# Shaping a Minibinder to a Sigma-70 Region 4 Domain Protein

A phenylalanine on a helix, flanked by glutamates, is the landmark of this site on the RNA polymerase sigma-70 region 4 domain-containing protein from *Leptotrichia*. The starting binder was a 67-residue protein of three helices. All structures and binding effects described here, however plausible, were computed rather than measured.

Target sequence: MTKTEVNETKNIKQETIIDSVRRGRTIGSSLKSLKTNYRNMQEEIFEKAKNGEVTAEDVANTLNALKNVETAEREMQSFMETTKNYDDGKLSEEDRNKIYHYYKTGDFTQVELSNIYNTNQPMISRIITEKEKELKNR

Starting binder: MSEEDVKKAVQEIIDEYRERGAKISPENARKFVEAVAQALRESGEVDDEESMEAVLRVIRSLLERLQ

Structure prediction before any mutation:
Amino acid sequence: MTKTEVNETKNIKQETIIDSVRRGRTIGSSLKSLKTNYRNMQEEIFEKAKNGEVTAEDVANTLNALKNVETAEREMQSFMETTKNYDDGKLSEEDRNKIYHYYKTGDFTQVELSNIYNTNQPMISRIITEKEKELKNR
Amino acid sequence: MSEEDVKKAVQEIIDEYRERGAKISPENARKFVEAVAQALRESGEVDDEESMEAVLRVIRSLLERLQ
């Protein structure tokens, strides 16, 4: 294997991991938006109910908003179960560098990274601390 | 949407506003129950009268806690 072929293989693996994380964040972003919409509808319908102004359409819309939240929650749970693959103790130096890179973008929490790399949050925290120490010694 | 899903949705709405100390008059509670009944009839999810009355009984009970 040439050096170029090895690098291409590692890049494909890394893009697969990144795509999985992007799907998870898309689901999470959608869930946040749907919960906000449901909360707003709850407030509107209750104020209308207090004033005797609620309609059947208001009720139907609020119930549909709740259904959308519950559907998105099930999708998130299914996604998280699908990504719980066992890969214990096999974080390479390249994996550790990628973990640090993605953490510093601000796009990923330590818990999310632990799930992506099939490890635990204390290990992610340790990796981040070690990389920060390396930067301190530059 | 099942009878249980509607009861859960209404319960969550009412519980959240009960914690805020919100109140509803008996007349406005009746109007809310009527709006729920109409929405369920139009959806077709609860179309037998016994199931409809069971759902509405639970919703009336929850609304009484806000009066």

The binder's first helix lay along the target's Gln42, Glu43 and Phe46, while its second covered the target's Gly52–Thr55 loop and the following helix. Every mutation was made in the binder and judged against the baseline, the best design up to that point.

## Design 1: Positions 16 and 20

Alanine in place of Glu16, with histidine in place of Arg20, was predicted to leave binding essentially unchanged. Position 16 had no lasting contact either way. Histidine, shorter than arginine and usually neutral, lost the salt bridge to target Glu43, while binder Met1 gained contact with target Lys67. The bridge appeared dispensable in this combination, and the baseline stood.

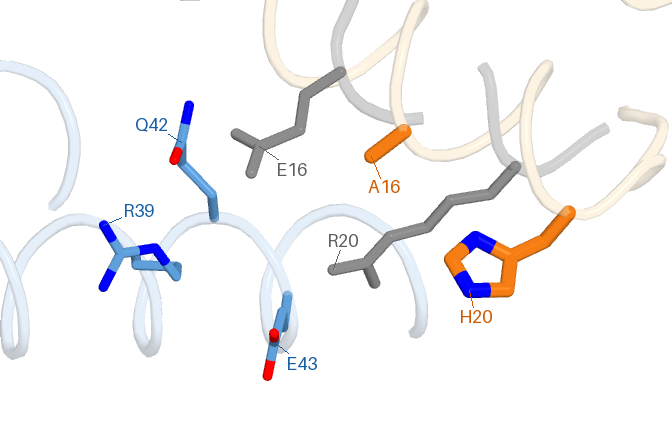
His20 and Ala16 near target Arg39, Gln42 and Glu43, with old side chains gray, new ones orange and target residues blue. These views use one predicted model apiece and draw its polar contacts as dashes; the discussion ignores those that don't recur across predictions.

## Design 2: Position 12

Serine in place of Glu12 made no appreciable difference to predicted binding. Both side chains only grazed target Tyr38 and Gln42, so there was probably little to lose. The mutation was not kept.

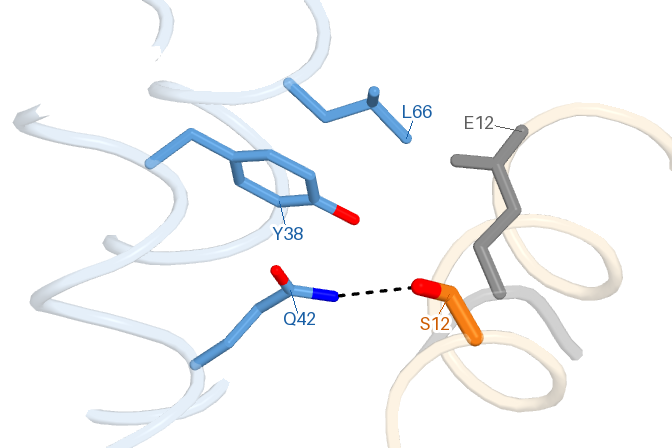
Serine in place of Glu12, with target Tyr38, Gln42 and Leu66.

## Design 3: Positions 20 and 23

Aspartate in place of Arg20, with tryptophan in place of Lys23, was predicted to weaken binding. The salt bridge to target Glu43 disappeared, as did the loop lysine's faint contact with target Lys50. Since Design 1 had tolerated losing that bridge, the cost may have come from putting an acid near Glu43, or from the bulky tryptophan. Both were discarded.

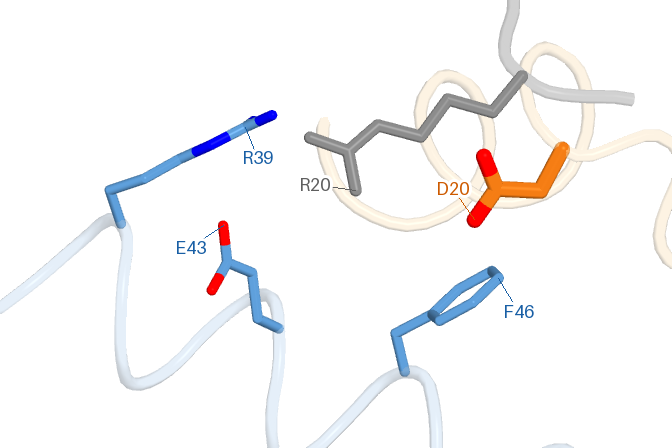
Aspartate in place of Arg20, with target Arg39, Glu43 and Phe46.

## Design 4: Position 36

Isoleucine in place of Val36 was predicted to strengthen binding. Both residues rested against target Val59 from the second helix. Isoleucine retains valine's branching and adds one carbon, which probably filled this hydrophobic contact more completely. This design became the baseline.

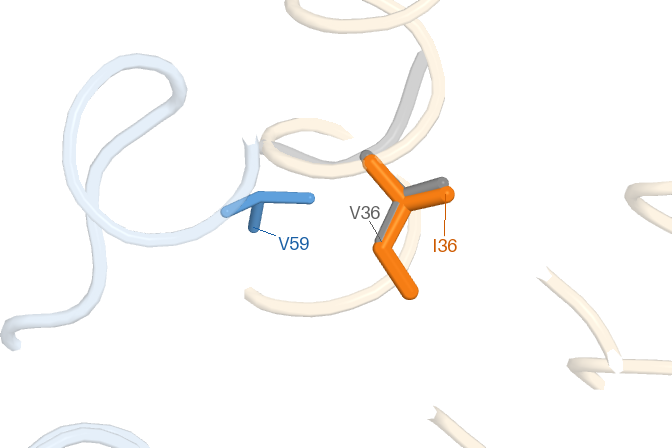
Isoleucine in place of Val36, with target Val59.

## Design 5: Position 39

Leucine in place of Ala39 was predicted to destabilize the complex severely. Alanine had nestled against target Ala56 and Val59, whereas the mutant could not be placed reliably on the target. The helices probably approached too closely here to admit a larger side chain, and alanine was retained.

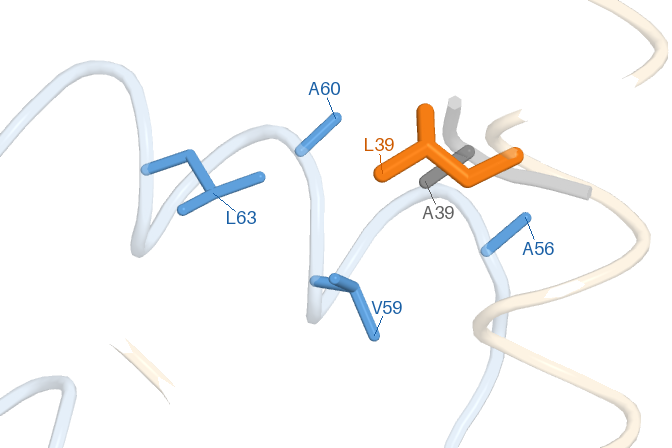
Leucine in place of Ala39, with target Ala56, Val59, Ala60 and Leu63.

## Design 6: Positions 31 and 35

Arginine in place of Lys31, with isoleucine in place of Ala35, was predicted to impair binding greatly. Lysine had lain against target Gly52, and alanine against target Val54 and Thr55. No dependable arrangement of the complex remained. Crowding of the target loop was plausible, although this pair could not show which mutation was responsible. Neither was kept.

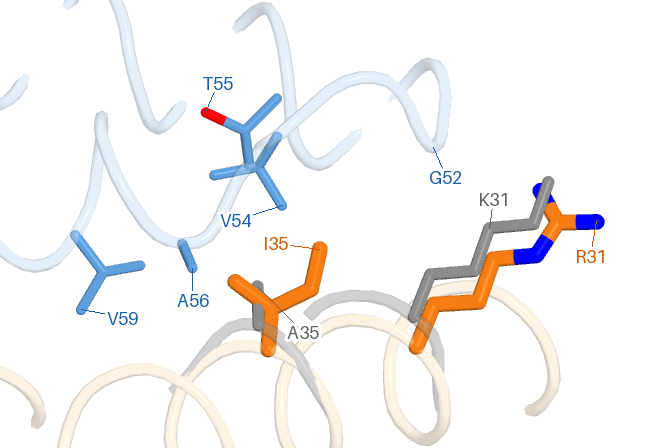
Ile35 and Arg31, with target Gly52, Val54, Thr55, Ala56 and Val59.

## Design 7: Positions 5 and 42

With alanine in place of Asp5 and phenylalanine in place of Glu42, predicted binding held steady. Alanine removed a negative charge near target Glu70 but only brushed target Leu66. Phenylalanine lost the glutamate's marginal contact with target Ala56. Both positions seemed peripheral, and the baseline stood.

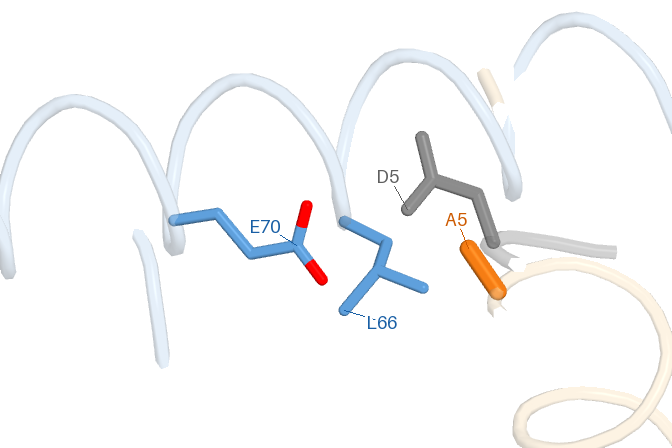
Alanine in place of Asp5, with target Leu66 and Glu70.

## Design 8: Position 36

Tyrosine in place of Ile36 was predicted neither to strengthen nor to weaken binding. The ring maintained contact with target Val59 and reached target Leu63. Binder Ile13, Ile14 and Leu40 also gained contacts with target Gln42, Phe46 and Leu63, respectively. The position evidently had room, but the contacts did not explain the lack of benefit. Isoleucine stayed.

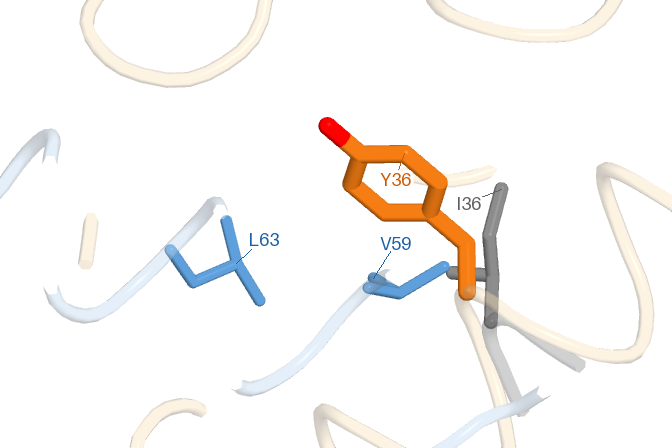
Tyrosine in place of Ile36, with target Val59 and Leu63.

## Design 9: Position 35

Valine in place of Ala35 was predicted to weaken binding drastically. Alanine's fit against target Val54 and Thr55 gave way to a complex with no trustworthy geometry. Even two extra methyl groups seemed too much, suggesting that isoleucine alone could have accounted for Design 6. The baseline kept its alanine.

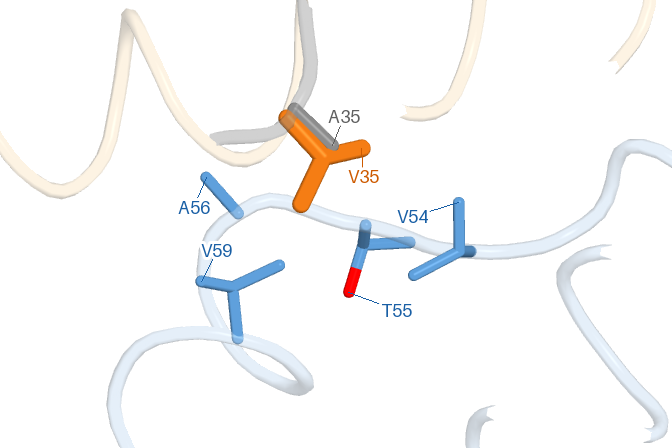
Valine in place of Ala35, laid onto the earlier design's pose, with target Val54, Thr55, Ala56 and Val59.

## Design 10: Positions 1 and 17

Proline in place of Met1, with phenylalanine in place of Tyr17, was predicted to stabilize the complex. Proline gave up methionine's contacts with target Leu63 and Lys67. In the baseline, tyrosine had touched target Phe46 and hydrogen-bonded to the backbone of target Phe46 and Lys50. Phenylalanine instead packed against Phe46, Ala49 and Lys50. A fully nonpolar ring may have suited this patch better, though neither mutation was tested alone. Both entered the baseline.

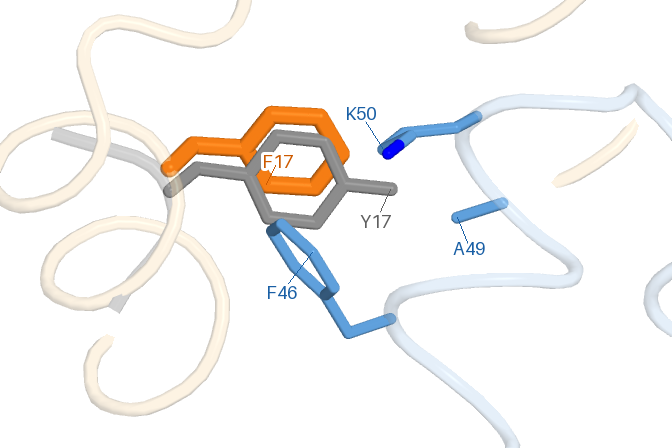
Phenylalanine in place of Tyr17, with target Phe46, Ala49 and Lys50.

## Design 11: Positions 5 and 32

Isoleucine in place of Asp5, with glutamate in place of Phe32, was predicted to destabilize the complex profoundly. Aspartate had sat near the like-charged target Glu70, while phenylalanine had covered target Ala49 and Val54. The mutant found no convincing binding mode. Position 5 had tolerated alanine, so the likelier cause was exchanging a hydrophobic ring for a charge that is costly to bury. Both mutations were dropped.

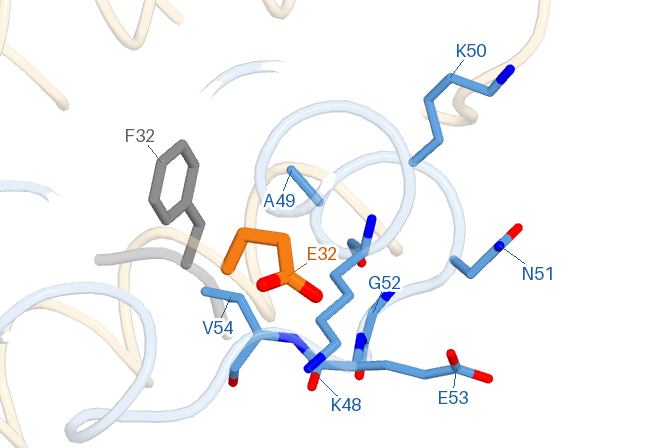
Glutamate in place of Phe32, laid onto the earlier design's pose, with target Lys48 through Val54.

## Design 12: Positions 9 and 16

Phenylalanine in place of Ala9, with arginine in place of Glu16, was predicted to improve binding. Alanine had scarcely reached the target, whereas the ring packed against target Ile45, Thr62 and Leu63. Glutamate had touched target Phe46 but faced the like charge of target Glu43. Arginine retained the Phe46 contact, formed a salt bridge with Glu43, and both packed against and hydrogen-bonded to target Gln42.

Elsewhere, binder Ile13 and Ala22 gained contacts with target Gln42 and Phe46, respectively, and binder Arg20 lost a salt bridge to target Glu47. Filling a hydrophobic gap and relieving a repulsion could each have helped. The pair was carried forward together.

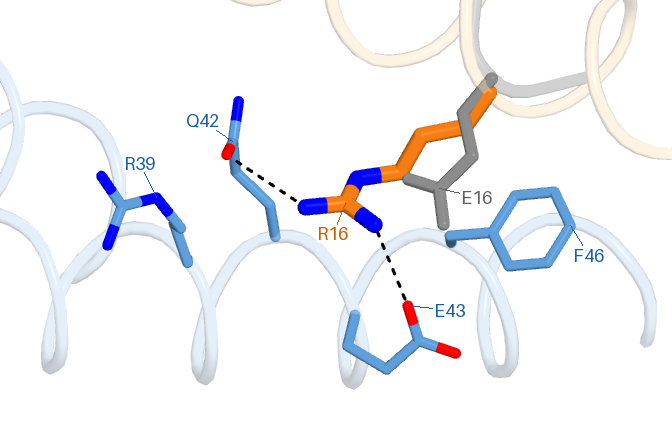
Arginine in place of Glu16, with target Arg39, Gln42, Glu43 and Phe46.

## Design 13: Positions 16 and 28

Tryptophan in place of Arg16, with tyrosine in place of Asn28, was predicted to impair binding severely. Tryptophan spread over target Glu43, Phe46, Glu47 and Lys50 and hydrogen-bonded to Glu43, but arginine's salt bridge and Gln42 contacts vanished. Tyrosine lay against target Lys50, Asn51 and Gly52 without asparagine's hydrogen bond to the Lys50 backbone.

Binder Ile13 shifted from target Gln42 and Ile45 to Phe46, binder Phe17 left target Ala49, and binder Phe32 reached target Val59. Added bulk apparently could not replace well-placed polar interactions, and the baseline stood.

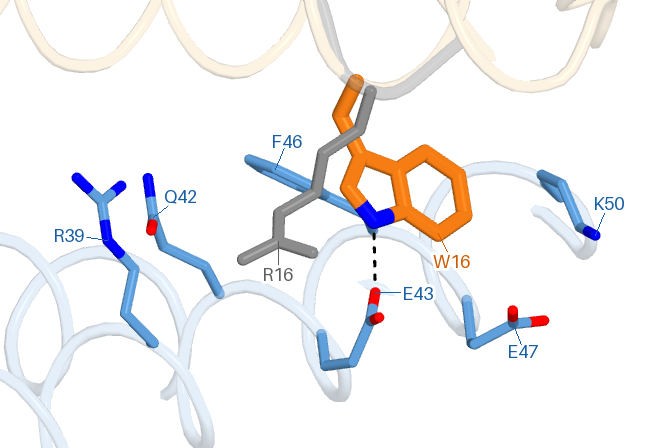
Tryptophan in place of Arg16, with target Arg39, Gln42, Glu43, Phe46, Glu47 and Lys50.

## Design 14: Position 47

Proline in place of Asp47 had no notable effect on predicted binding. Neither residue engaged the target, and this binder loop apparently accepted proline's rigidity. The mutation was not adopted.

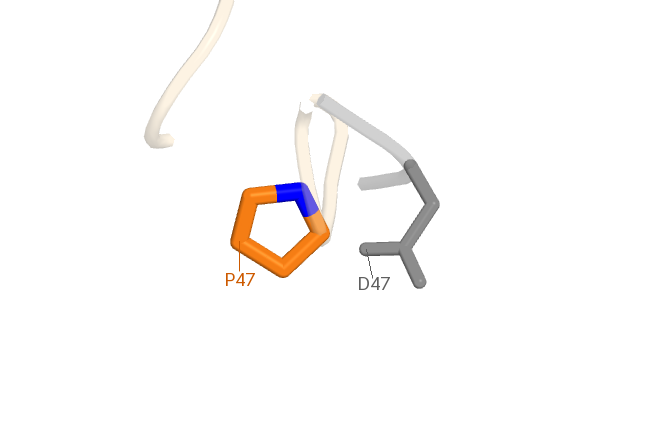
Proline in place of Asp47, with no target residue close enough to draw.

## Design 15: Position 12

Aspartate in place of Glu12 was predicted to preserve binding at about the baseline level. By now, Glu12 hydrogen-bonded to target Tyr38 and Gln42; the shorter acid did likewise and also packed against Gln42. Binder Phe9 and Arg16 added packing with target Val59 and Glu43, respectively, while binder Lys8 lost its salt bridge to target Glu70. These shifts may have offset one another, and glutamate stayed.

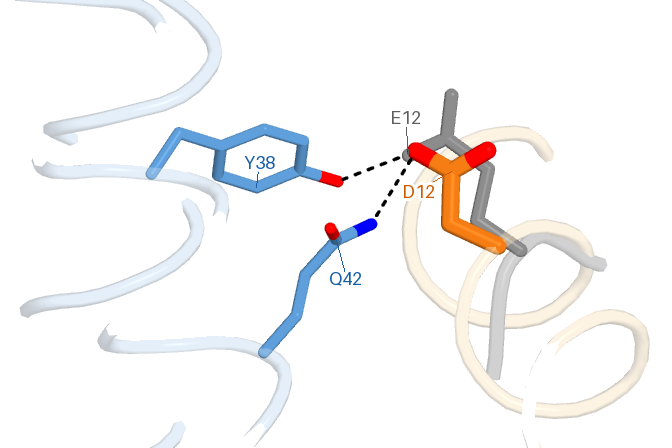
Aspartate in place of Glu12, with target Tyr38 and Gln42.

## Design 16: Positions 12 and 22

Glutamine in place of Glu12, with valine in place of Ala22, left the predicted stability of the complex much the same. The amide maintained hydrogen bonds to target Tyr38 and Gln42, suggesting that charge was unnecessary there. Valine extended the loop's contact from target Phe46 to Lys50 without evident reward. Neither was retained.

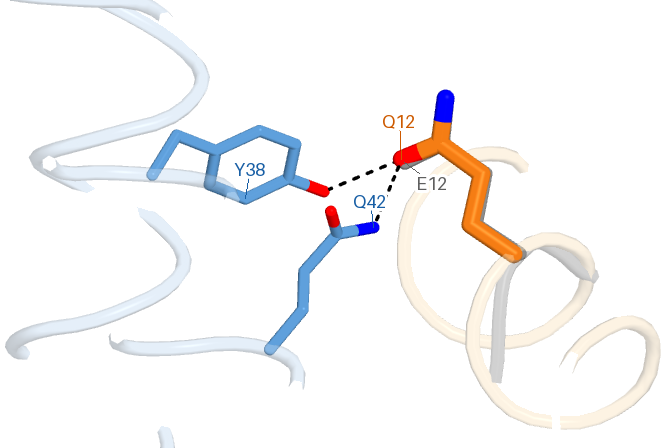
Glutamine in place of Glu12, with target Tyr38 and Gln42.

## Design 17: Positions 2 and 34

Threonine in place of Ser2, with aspartate in place of Glu34, was predicted to be neutral for binding. These conservative mutations fell at positions with no persistent target contact before or after. The baseline was unchanged.

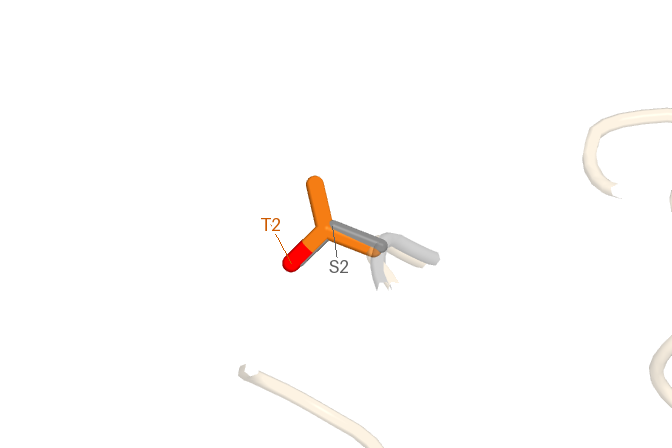
Threonine in place of Ser2, with no target residue close enough to draw.

## Design 18: Positions 9 and 23

Lysine in place of Phe9, with glutamate in place of Lys23, was predicted to weaken binding greatly. The mutant had no well-defined position on the target. Phenylalanine had packed against target Ile45, Thr62 and Leu63, whereas Lys23 had only skimmed target Lys50. Placing a charge in that largely nonpolar patch was the likelier cause, although position 23 could have contributed. Both mutations were discarded.

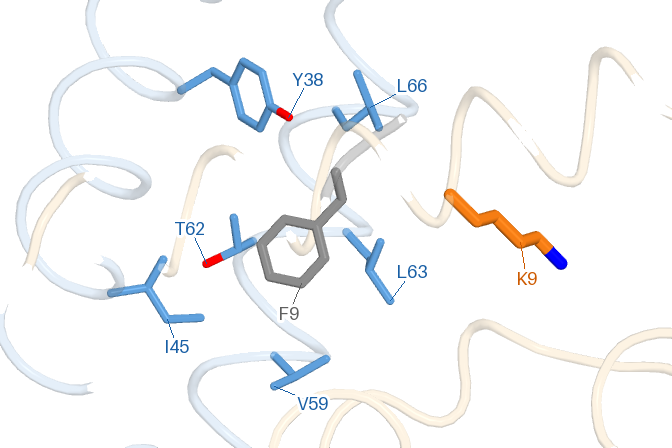
Lysine in place of Phe9, laid onto the earlier design's pose, with target Tyr38, Ile45, Val59, Thr62, Leu63 and Leu66.

## The resulting binder

Design 12 was the best overall and was predicted to bind far more strongly than the starting protein. It carried Pro1, Phe9, Arg16, Phe17 and Ile36, and its interface was modelled with confidence.

Final binder: PSEEDVKKFVQEIIDRFRERGAKISPENARKFVEAIAQALRESGEVDDEESMEAVLRVIRSLLERLQ

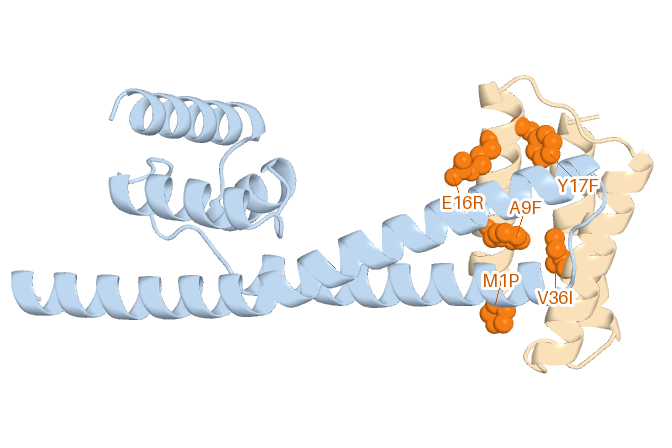
The final complex, with the target pale blue, the binder pale orange and side chains that differ from the start as orange spheres.

## What the target wants

The predictions favored hydrophobic side chains matched to the available space. These were binder Phe9 against target Ile45, Thr62 and Leu63; binder Phe17 against target Phe46 and Ala49; binder Phe32 against target Ala49 and Val54; and isoleucine, or equally tyrosine, at position 36 against target Val59. Binder positions 35 and 39 favored alanine, with every enlargement tried predicted to be very costly.

Along the polar edge, the predictions favored binder Arg16 facing target Gln42 and Glu43, and binder Asn28 bonding to the target's Lys50 backbone, although the evidence for both came from paired mutations. Position 12 accepted several polar residues. The combinations to avoid had charges at binder positions 9 or 32, aspartate at 20 with tryptophan at 23, or large rings at both 16 and 28. Extra contacts alone did not ensure stronger predicted binding.